Engineer: The target is the CutA1 divalent ion tolerance protein from the Patescibacteria group. Its site mixes charged side chains, exposed aromatic rings and open backbone, so a minibinder has to cover greasy patches without stranding the polar groups beside them.

The target sequence is MVFVYTTCESMEDAKRLGELIIKRKIGACVEFWPTYSCYNWREEYKCVSQAMLLITTFESKLEDVNTIISENHTYSVPMIAGVDIRRINHPYKEWMTEVIH

The starting binder is GEEEEEEEITAEIARLKAERRRLNREYAEEQGEDTNDPEIAFAIANGAPPDALPSEMYKQSDSPLAQRIISVPERLRAALIARQQ

In silico complex, binder last:
Amino acid sequence: MVFVYTTCESMEDAKRLGELIIKRKIGACVEFWPTYSCYNWREEYKCVSQAMLLITTFESKLEDVNTIISENHTYSVPMIAGVDIRRINHPYKEWMTEVIH
Amino acid sequence: GEEEEEEEITAEIARLKAERRRLNREYAEEQGEDTNDPEIAFAIANGAPPDALPSEMYKQSDSPLAQRIISVPERLRAALIARQQ
């Protein structure tokens, strides 16, 4: 089981991508929230307003999630990061098996 | 039919992504950027820096190319929404 993180240009874009993931039944739940991304660009420190999208899904859906996000993202090369869930409570996992196809 | 409409929108999305890449290259050249600089080469090859918002970097520029670049994300988003529906 995995969390998939991707950064989006706005809360509206995060909501749009999250809806697509849920409607295609390749993620059980999505959450999104405002964030800042800070990095050096051309030796200048930048901070920009973005949104984080979190997708809870099974490892077997990672390729599908990556494809859907890549094809529907406004960024050319979005960060799409999978993080292993060491443990999740059993009733939640059972619910996930019902909603992910 | 419906398949032809989706193919047309997908082609438009591809054209918009290519336009963004081309405009980013032209802007980098206009600014005298070193195309061997890894950050610039990445932006040119991929159409934007990773997880960067080129529109935020270009909003304060008076370059005509920057104004064209700023418009592409909105047009791309509109096409993506249309295909999604």

Analyst: All the structures and changes in binding here come from computation, with nothing measured. Mutations are always in the binder, and their contact partners are in the target.

Engineer: The first trial is L53->M. This loop leucine rests against the target's E9, V48 and Y75.

Analyst: Computed binding holds level, so the starting design remains the current lead. Methionine keeps E9 and Y75 and trades V48 for T74, apparently an even exchange between flexible hydrophobic side chains.

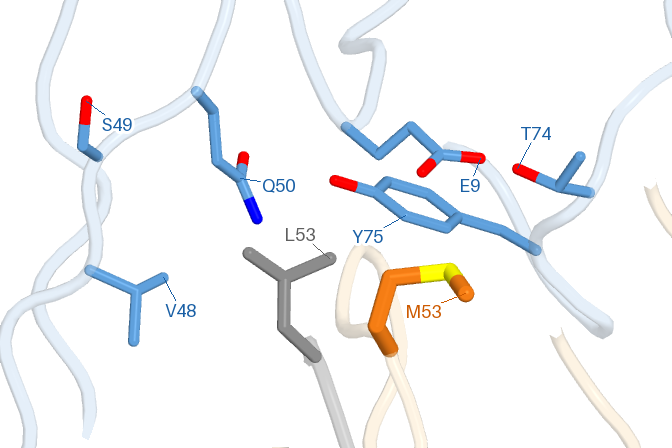
L53->M near target E9, V48, T74 and Y75, with the old side chain gray, the new one orange and target residues blue. Each close-up shows one of several predicted models, with close polar atoms joined by dashes; some don't hold up in repeat predictions, and the text doesn't count them.

Engineer: What about L80->D + R83->Q + Q84->F, in helix 3? L80 lies against target R16, N72 and T74. R83 hydrogen-bonds to N72 and the E71 backbone, while Q84 bonds to the R16 backbone and touches R16 and L20.

Analyst: Predicted affinity decreases, and the binder cannot be placed reliably. Losing hydrophobic cover and hydrogen bonds together is a plausible cause, but the blame can't be divided.

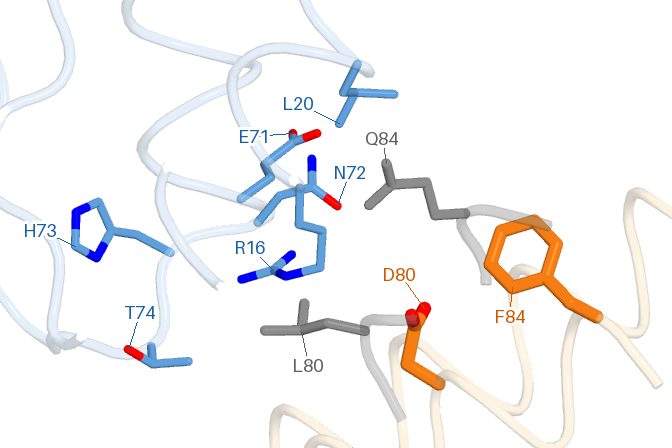
L80->D and Q84->F laid onto the earlier pose, near target R16, L20, N72 and T74.

Engineer: Next is D37->S + L80->E + I81->V. Loop residue D37 has no steady partner, L80 covers target R16, N72 and T74, and I81 grazes R16.

Analyst: This is predicted to bind more weakly, with an uncertain placement. A charge at binder position 80 is again a suspect, even though an acid might seem a natural partner for R16.

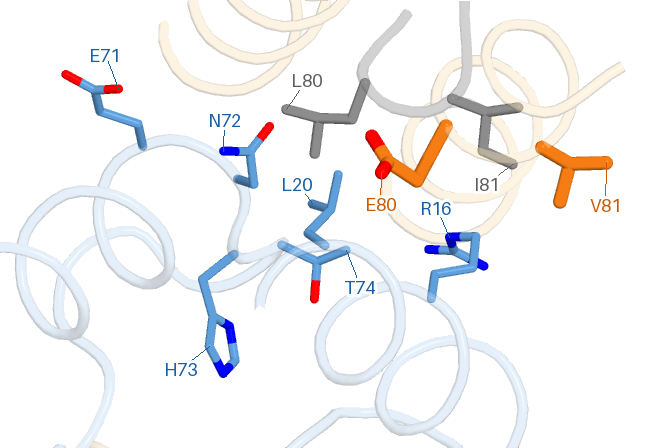
L80->E and I81->V near target R16, N72 and T74.

Engineer: And R20->M + E39->N + I81->R? In helix 1, R20 hydrogen-bonds to target S76 and the T74 backbone. In helix 2, E39 leans on W41 and bonds to the R42 backbone. I81 only brushes R16.

Analyst: Predicted affinity is about the same, so none is kept. M20 loses the hydrogen bonds and N39 retains only W41, but R81 forms a salt bridge with target E12 and rests on R16. With added contacts from binder D51, M57 and Q84, gains may be offsetting losses.

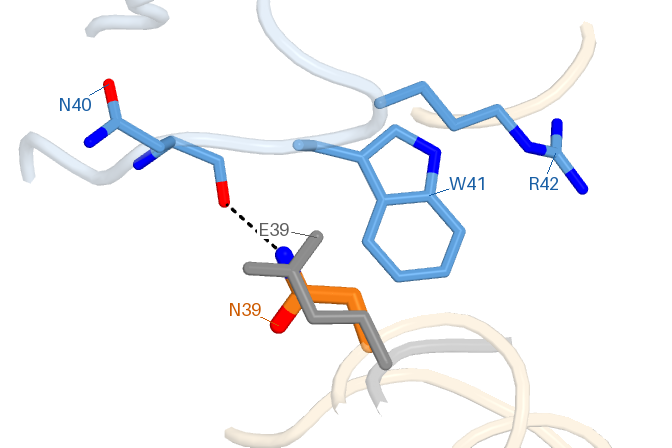
E39->N beside target N40, W41 and R42.

Engineer: Take E33->D + D37->F + Q84->L. Loop residue E33 has a salt bridge to target R42, D37 has no regular contact, and Q84 meets R16 and L20.

Analyst: Computed binding goes down, leaving no dependable model of the complex. Aspartate has less reach toward R42, and leucine lacks glutamine's hydrogen-bonding amide. Either could matter, as could the new ring.

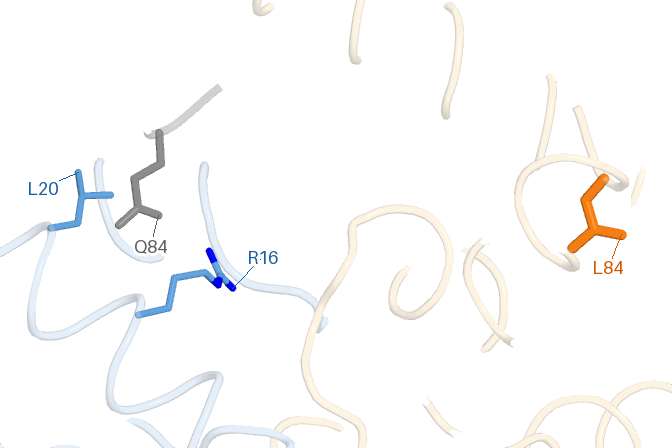
Q84->L laid onto the earlier pose, beside target R16 and L20.

Engineer: Now K17->E + R20->N + E39->F. K17, in helix 1, skims target S70, E71 and H73. R20 bonds to T74 and S76, and E39 contacts W41 and R42.

Analyst: Predicted affinity decreases, and the pose is unresolved. Reversing the charge near target E71 may cause repulsion. The lost R20 bonds alone are a less convincing explanation, since the methionine variant managed without them.

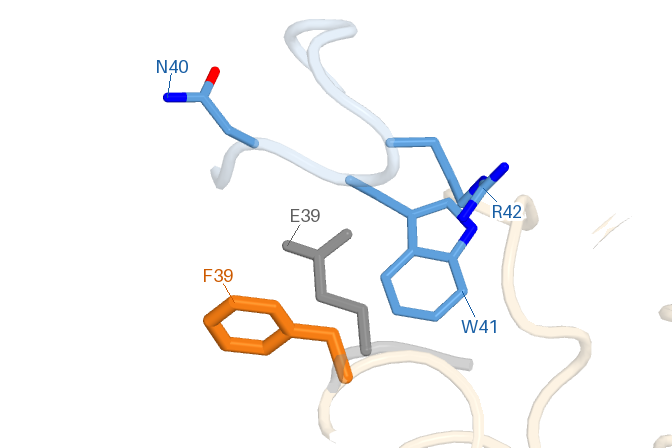
E39->F laid onto the earlier pose, near target N40, W41 and R42.

Engineer: What does I81->V do alone, given its faint contact with target R16?

Analyst: Computed binding is essentially unchanged, and the mutation is set aside. Valine grazes R16 just as isoleucine does. That points to L80->E or D37->S as the problem in the earlier combination.

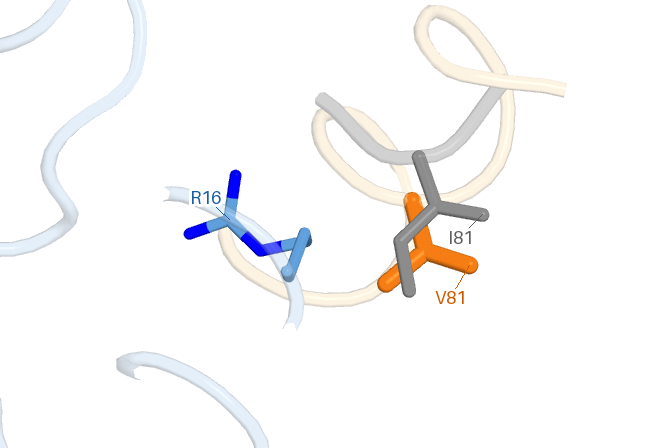
I81->V beside target R16.

Engineer: Then L80->I, at the leucine covering target R16, N72 and T74?

Analyst: The variant is predicted to bind more weakly and has no trustworthy pose. Isoleucine is as large and as greasy as leucine, but branches next to the backbone and is less comfortable in a helix. Shape therefore seems to matter here.

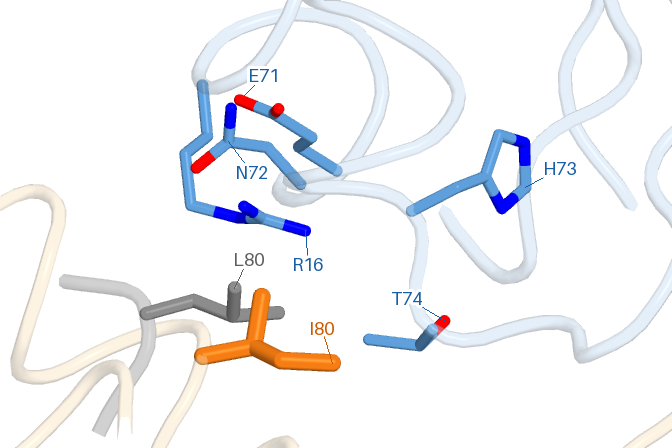
L80->I near target R16, N72 and T74.

Engineer: Consider E33->Y + A52->T + L53->P, all in loops. E33 pairs with target R42, A52 lightly touches Y39 and Y75, and L53 meets E9, V48 and Y75.

Analyst: Predicted affinity hardly moves, so the current lead stands. Y33 lies against R42 in place of the salt bridge, T52 hydrogen-bonds to Y39, and P53 keeps only Y75. Binder R77 gains T74 while L80 loses R16. The exchanges may simply cancel.

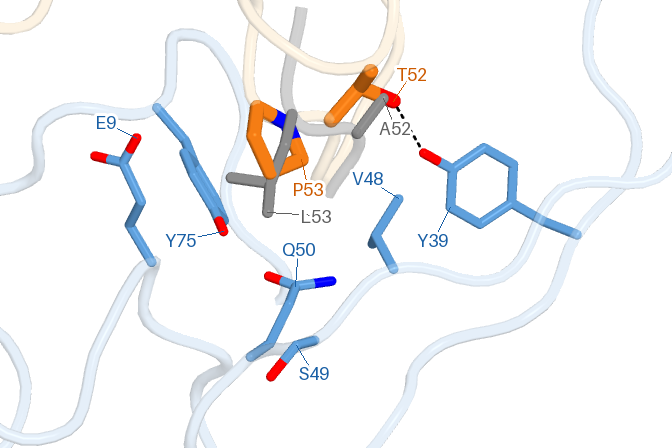
L53->P and A52->T near target E9, Y39, V48 and Y75.

Engineer: How about Q84->Y? The glutamine touches target L20 and R16, and bonds to the latter's backbone.

Analyst: Computed binding goes down, and the binder's position becomes uncertain. This isolates position 84. A bulky ring probably can't reproduce the amide's bond and fit, consistent with the earlier losses involving phenylalanine and leucine there.

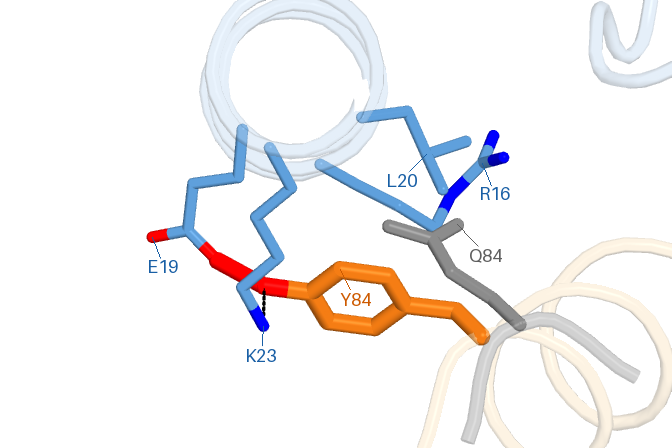
Q84->Y near target R16, E19, L20 and K23.

Engineer: Next comes E39->I + M57->W + L76->R. E39 contacts target W41 and R42, loop residue M57 also rests on W41, and L76 in helix 3 covers T74.

Analyst: Predicted affinity decreases, with no reliable complex to inspect. Crowding around W41 or a charge forced against T74 could be responsible, but neither is tested separately.

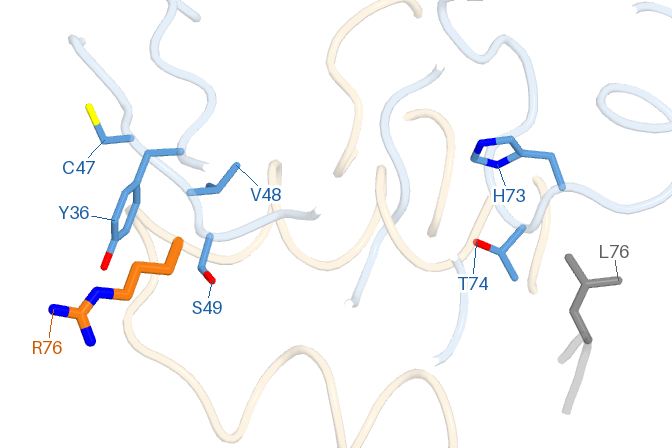
L76->R laid onto the earlier pose, with target V48, H73 and T74 among the residues drawn.

Engineer: What about L53->F, at the leucine touching target E9, V48 and Y75?

Analyst: It is predicted to bind more tightly and becomes the current lead. The ring keeps V48 and now meets target Y39 and W41, aromatic neighbors that likely suit it better than they suit leucine or methionine. Elsewhere, binder K17 bonds to the H73 backbone, R77 settles against D13, and R20 swaps its S76 bond for a salt bridge with E9.

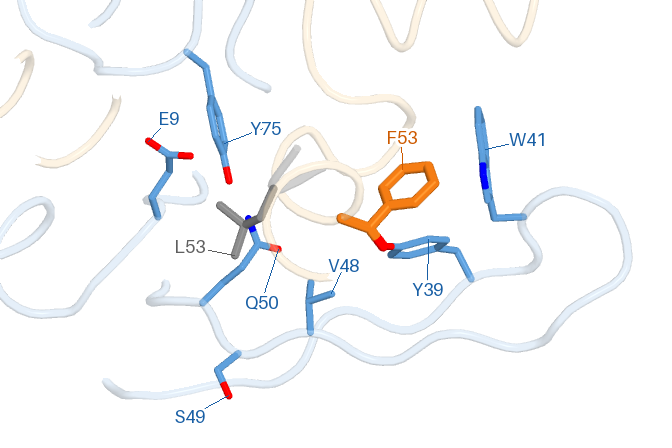
L53->F near target Y39, W41, V48 and Y75.

Engineer: On that design comes R20->K + A52->W + F53->I. R20 holds target E9 and the T74 backbone, A52 sits against Y75, and F53 meets Y39, W41 and V48.

Analyst: Computed binding goes down, and no pose is convincing. Removing the helpful ring is a likely contributor, though tryptophan's bulk and lysine's more limited hydrogen bonding may add to it.

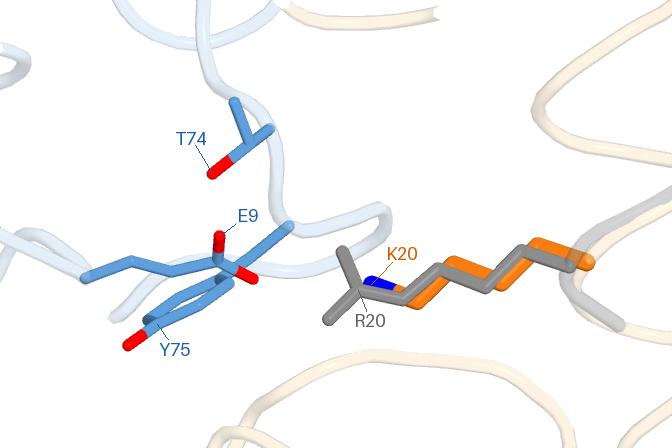
R20->K near target E9, T74 and Y75.

Engineer: And L76->Q + R77->L + Q84->W? L76 covers target T74. R77, also in helix 3, bonds to S10 and forms salt bridges with E12 and D13. Q84 bonds to R16 and touches L20.

Analyst: Predicted affinity decreases sharply, and the binder has no settled placement. The set puts a polar group on a hydrophobic contact, removes the charge facing an acidic patch, and brings another ring to position 84. All could contribute.

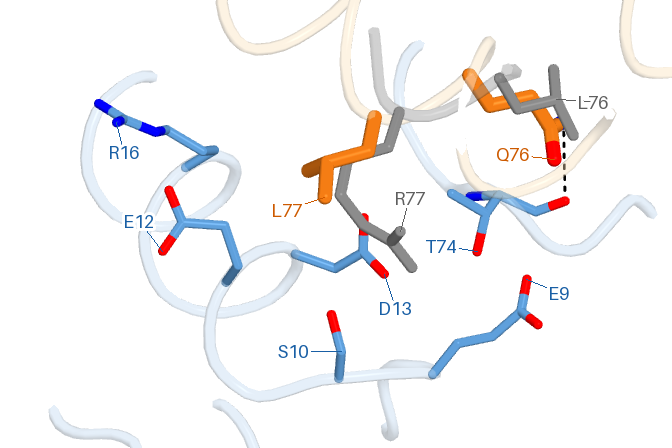
R77->L and L76->Q near target S10, E12, D13 and T74.

Engineer: Now G1->S + E33->Y + I40->V. G1 has no steady contact, E33 lies against target R42 in a salt bridge, and I40 in helix 2 rests on W41.

Analyst: Computed binding goes up, and all three join the current lead. Y33 lies against R42, V40 just brushes W41 and R42, and S1 stays unengaged. An aromatic face can suit arginine, but Y33 also appears in an earlier neutral combination, so these contacts don't clearly explain the gain.

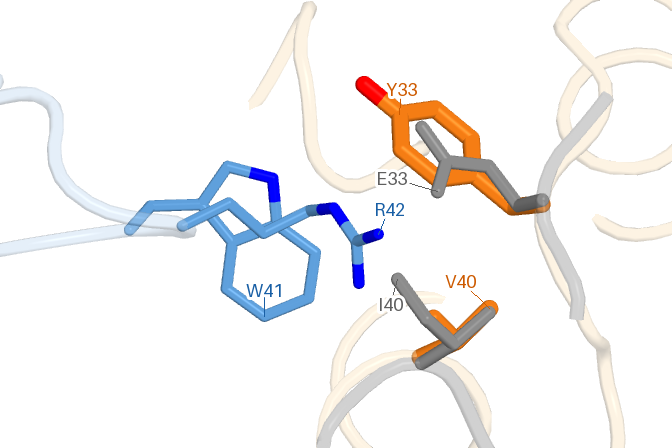
E33->Y and I40->V beside target W41 and R42.

Engineer: What of D37->E + E39->Q + N46->Q? D37 now has a salt bridge to target R42, and E39 leans on W41. N46, in helix 2, touches V77 and bonds to its backbone.

Analyst: The variant is predicted to bind more tightly and takes over as the current lead. E37 keeps the salt bridge, Q39 keeps W41 and bonds to the target's N40 backbone, and Q46 pairs its own backbone with those of S76 and V77. Binder R21, P49 and P54 gain contacts with S76, E9 and W41 respectively, while I81 leaves R16. Closer seating seems plausible, though no single mutation can take the credit.

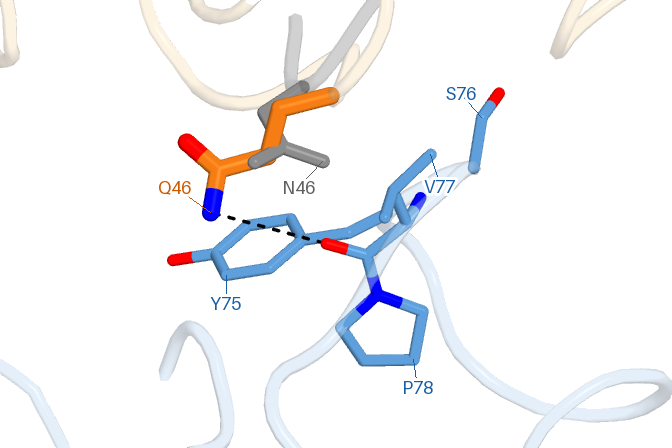
N46->Q near target Y75, S76, V77 and P78.

Engineer: Then L80->N, where the leucine currently rests on target R16 and N72?

Analyst: Computed binding goes down steeply. Asparagine still touches both and even bonds to the N72 backbone, but binder R21, P49 and P54 lose contacts elsewhere. The new bond probably can't repay the loss of leucine's hydrophobic fit, which aspartate, glutamate and isoleucine also seem unable to supply.

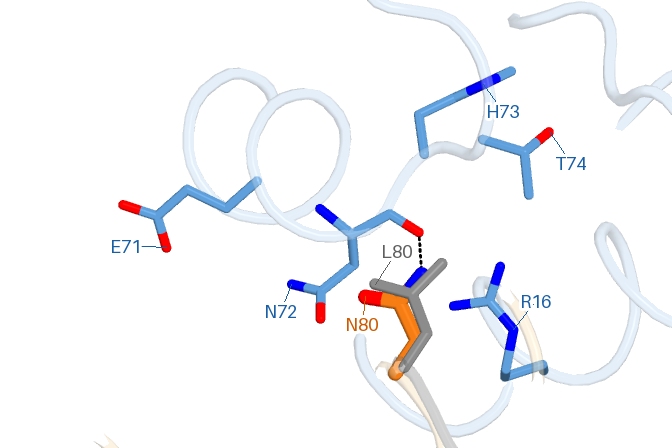
L80->N near target R16, E71, N72 and T74.

Engineer: What happens with K17->R + S55->L + P73->Q? K17 bonds to the backbones of target S70 and H73. Loop residue S55 grazes K46, and P73 in helix 3 grazes E9.

Analyst: Predicted affinity decreases greatly. R17 bonds to the E71 and H73 backbones, L55 brushes E9, and Q73 hydrogen-bonds to it. Binder R20 loses its E9 salt bridge and turns to S76, which R21 abandons. That rearrangement may be costly despite some new packing by Q46 and P54, but the individual effects are unresolved.

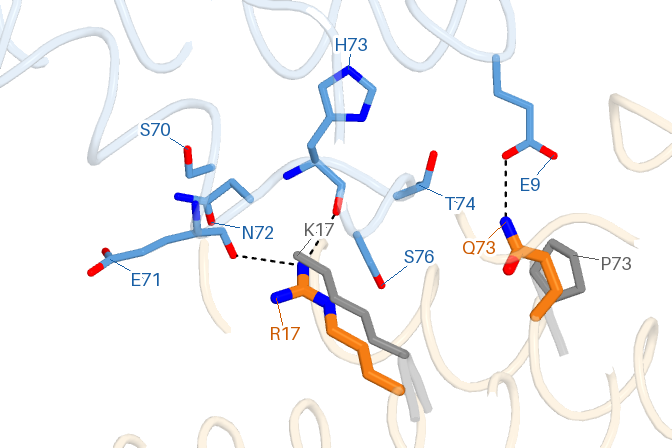
K17->R and P73->Q near target E9, S70, E71 and H73.

Engineer: Which design comes out best overall?

Analyst: The one carrying G1->S + E33->Y + D37->E + E39->Q + I40->V + N46->Q + L53->F. It is predicted to bind far more tightly than the start, with a confidently modelled interface.

Its sequence is SEEEEEEEITAEIARLKAERRRLNREYAEEQGYDTNEPQVAFAIAQGAPPDAFPSEMYKQSDSPLAQRIISVPERLRAALIARQQ

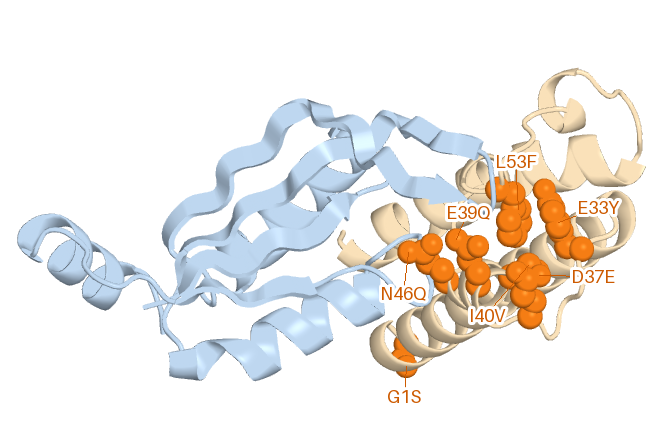
The whole final complex, with the target pale blue, the binder pale orange and side chains that differ from the start as orange spheres.

Engineer: So what does this target want from a binder?

Analyst: The predictions favor broad cover of target W41, supplied by binder Y33, Q39, V40, A43, F53 and P54. The aromatic ring at 53 has the clearest individual support. Nearby, binder Y33 and E37 offer target R42 a ring and an acid, while F42 and Q46 cover V77 and the Q46 backbone bonds to that target loop.

They also favor basic binder side chains, with R20 and R77 facing target E9 and D13, and K17 and R83 bonding to the backbone between S70 and H73. Those roles rest on modelled contacts and combined mutations, so they are less certain.

In binder helix 3, the predictions favor hydrophobic L76 over target T74, leucine specifically at 80, and glutamine at 84 against R16 and L20. They argue against polar or beta-branched replacements at 80, rings at 84, and trading a well-fitted hydrophobic side chain for an extra hydrogen bond.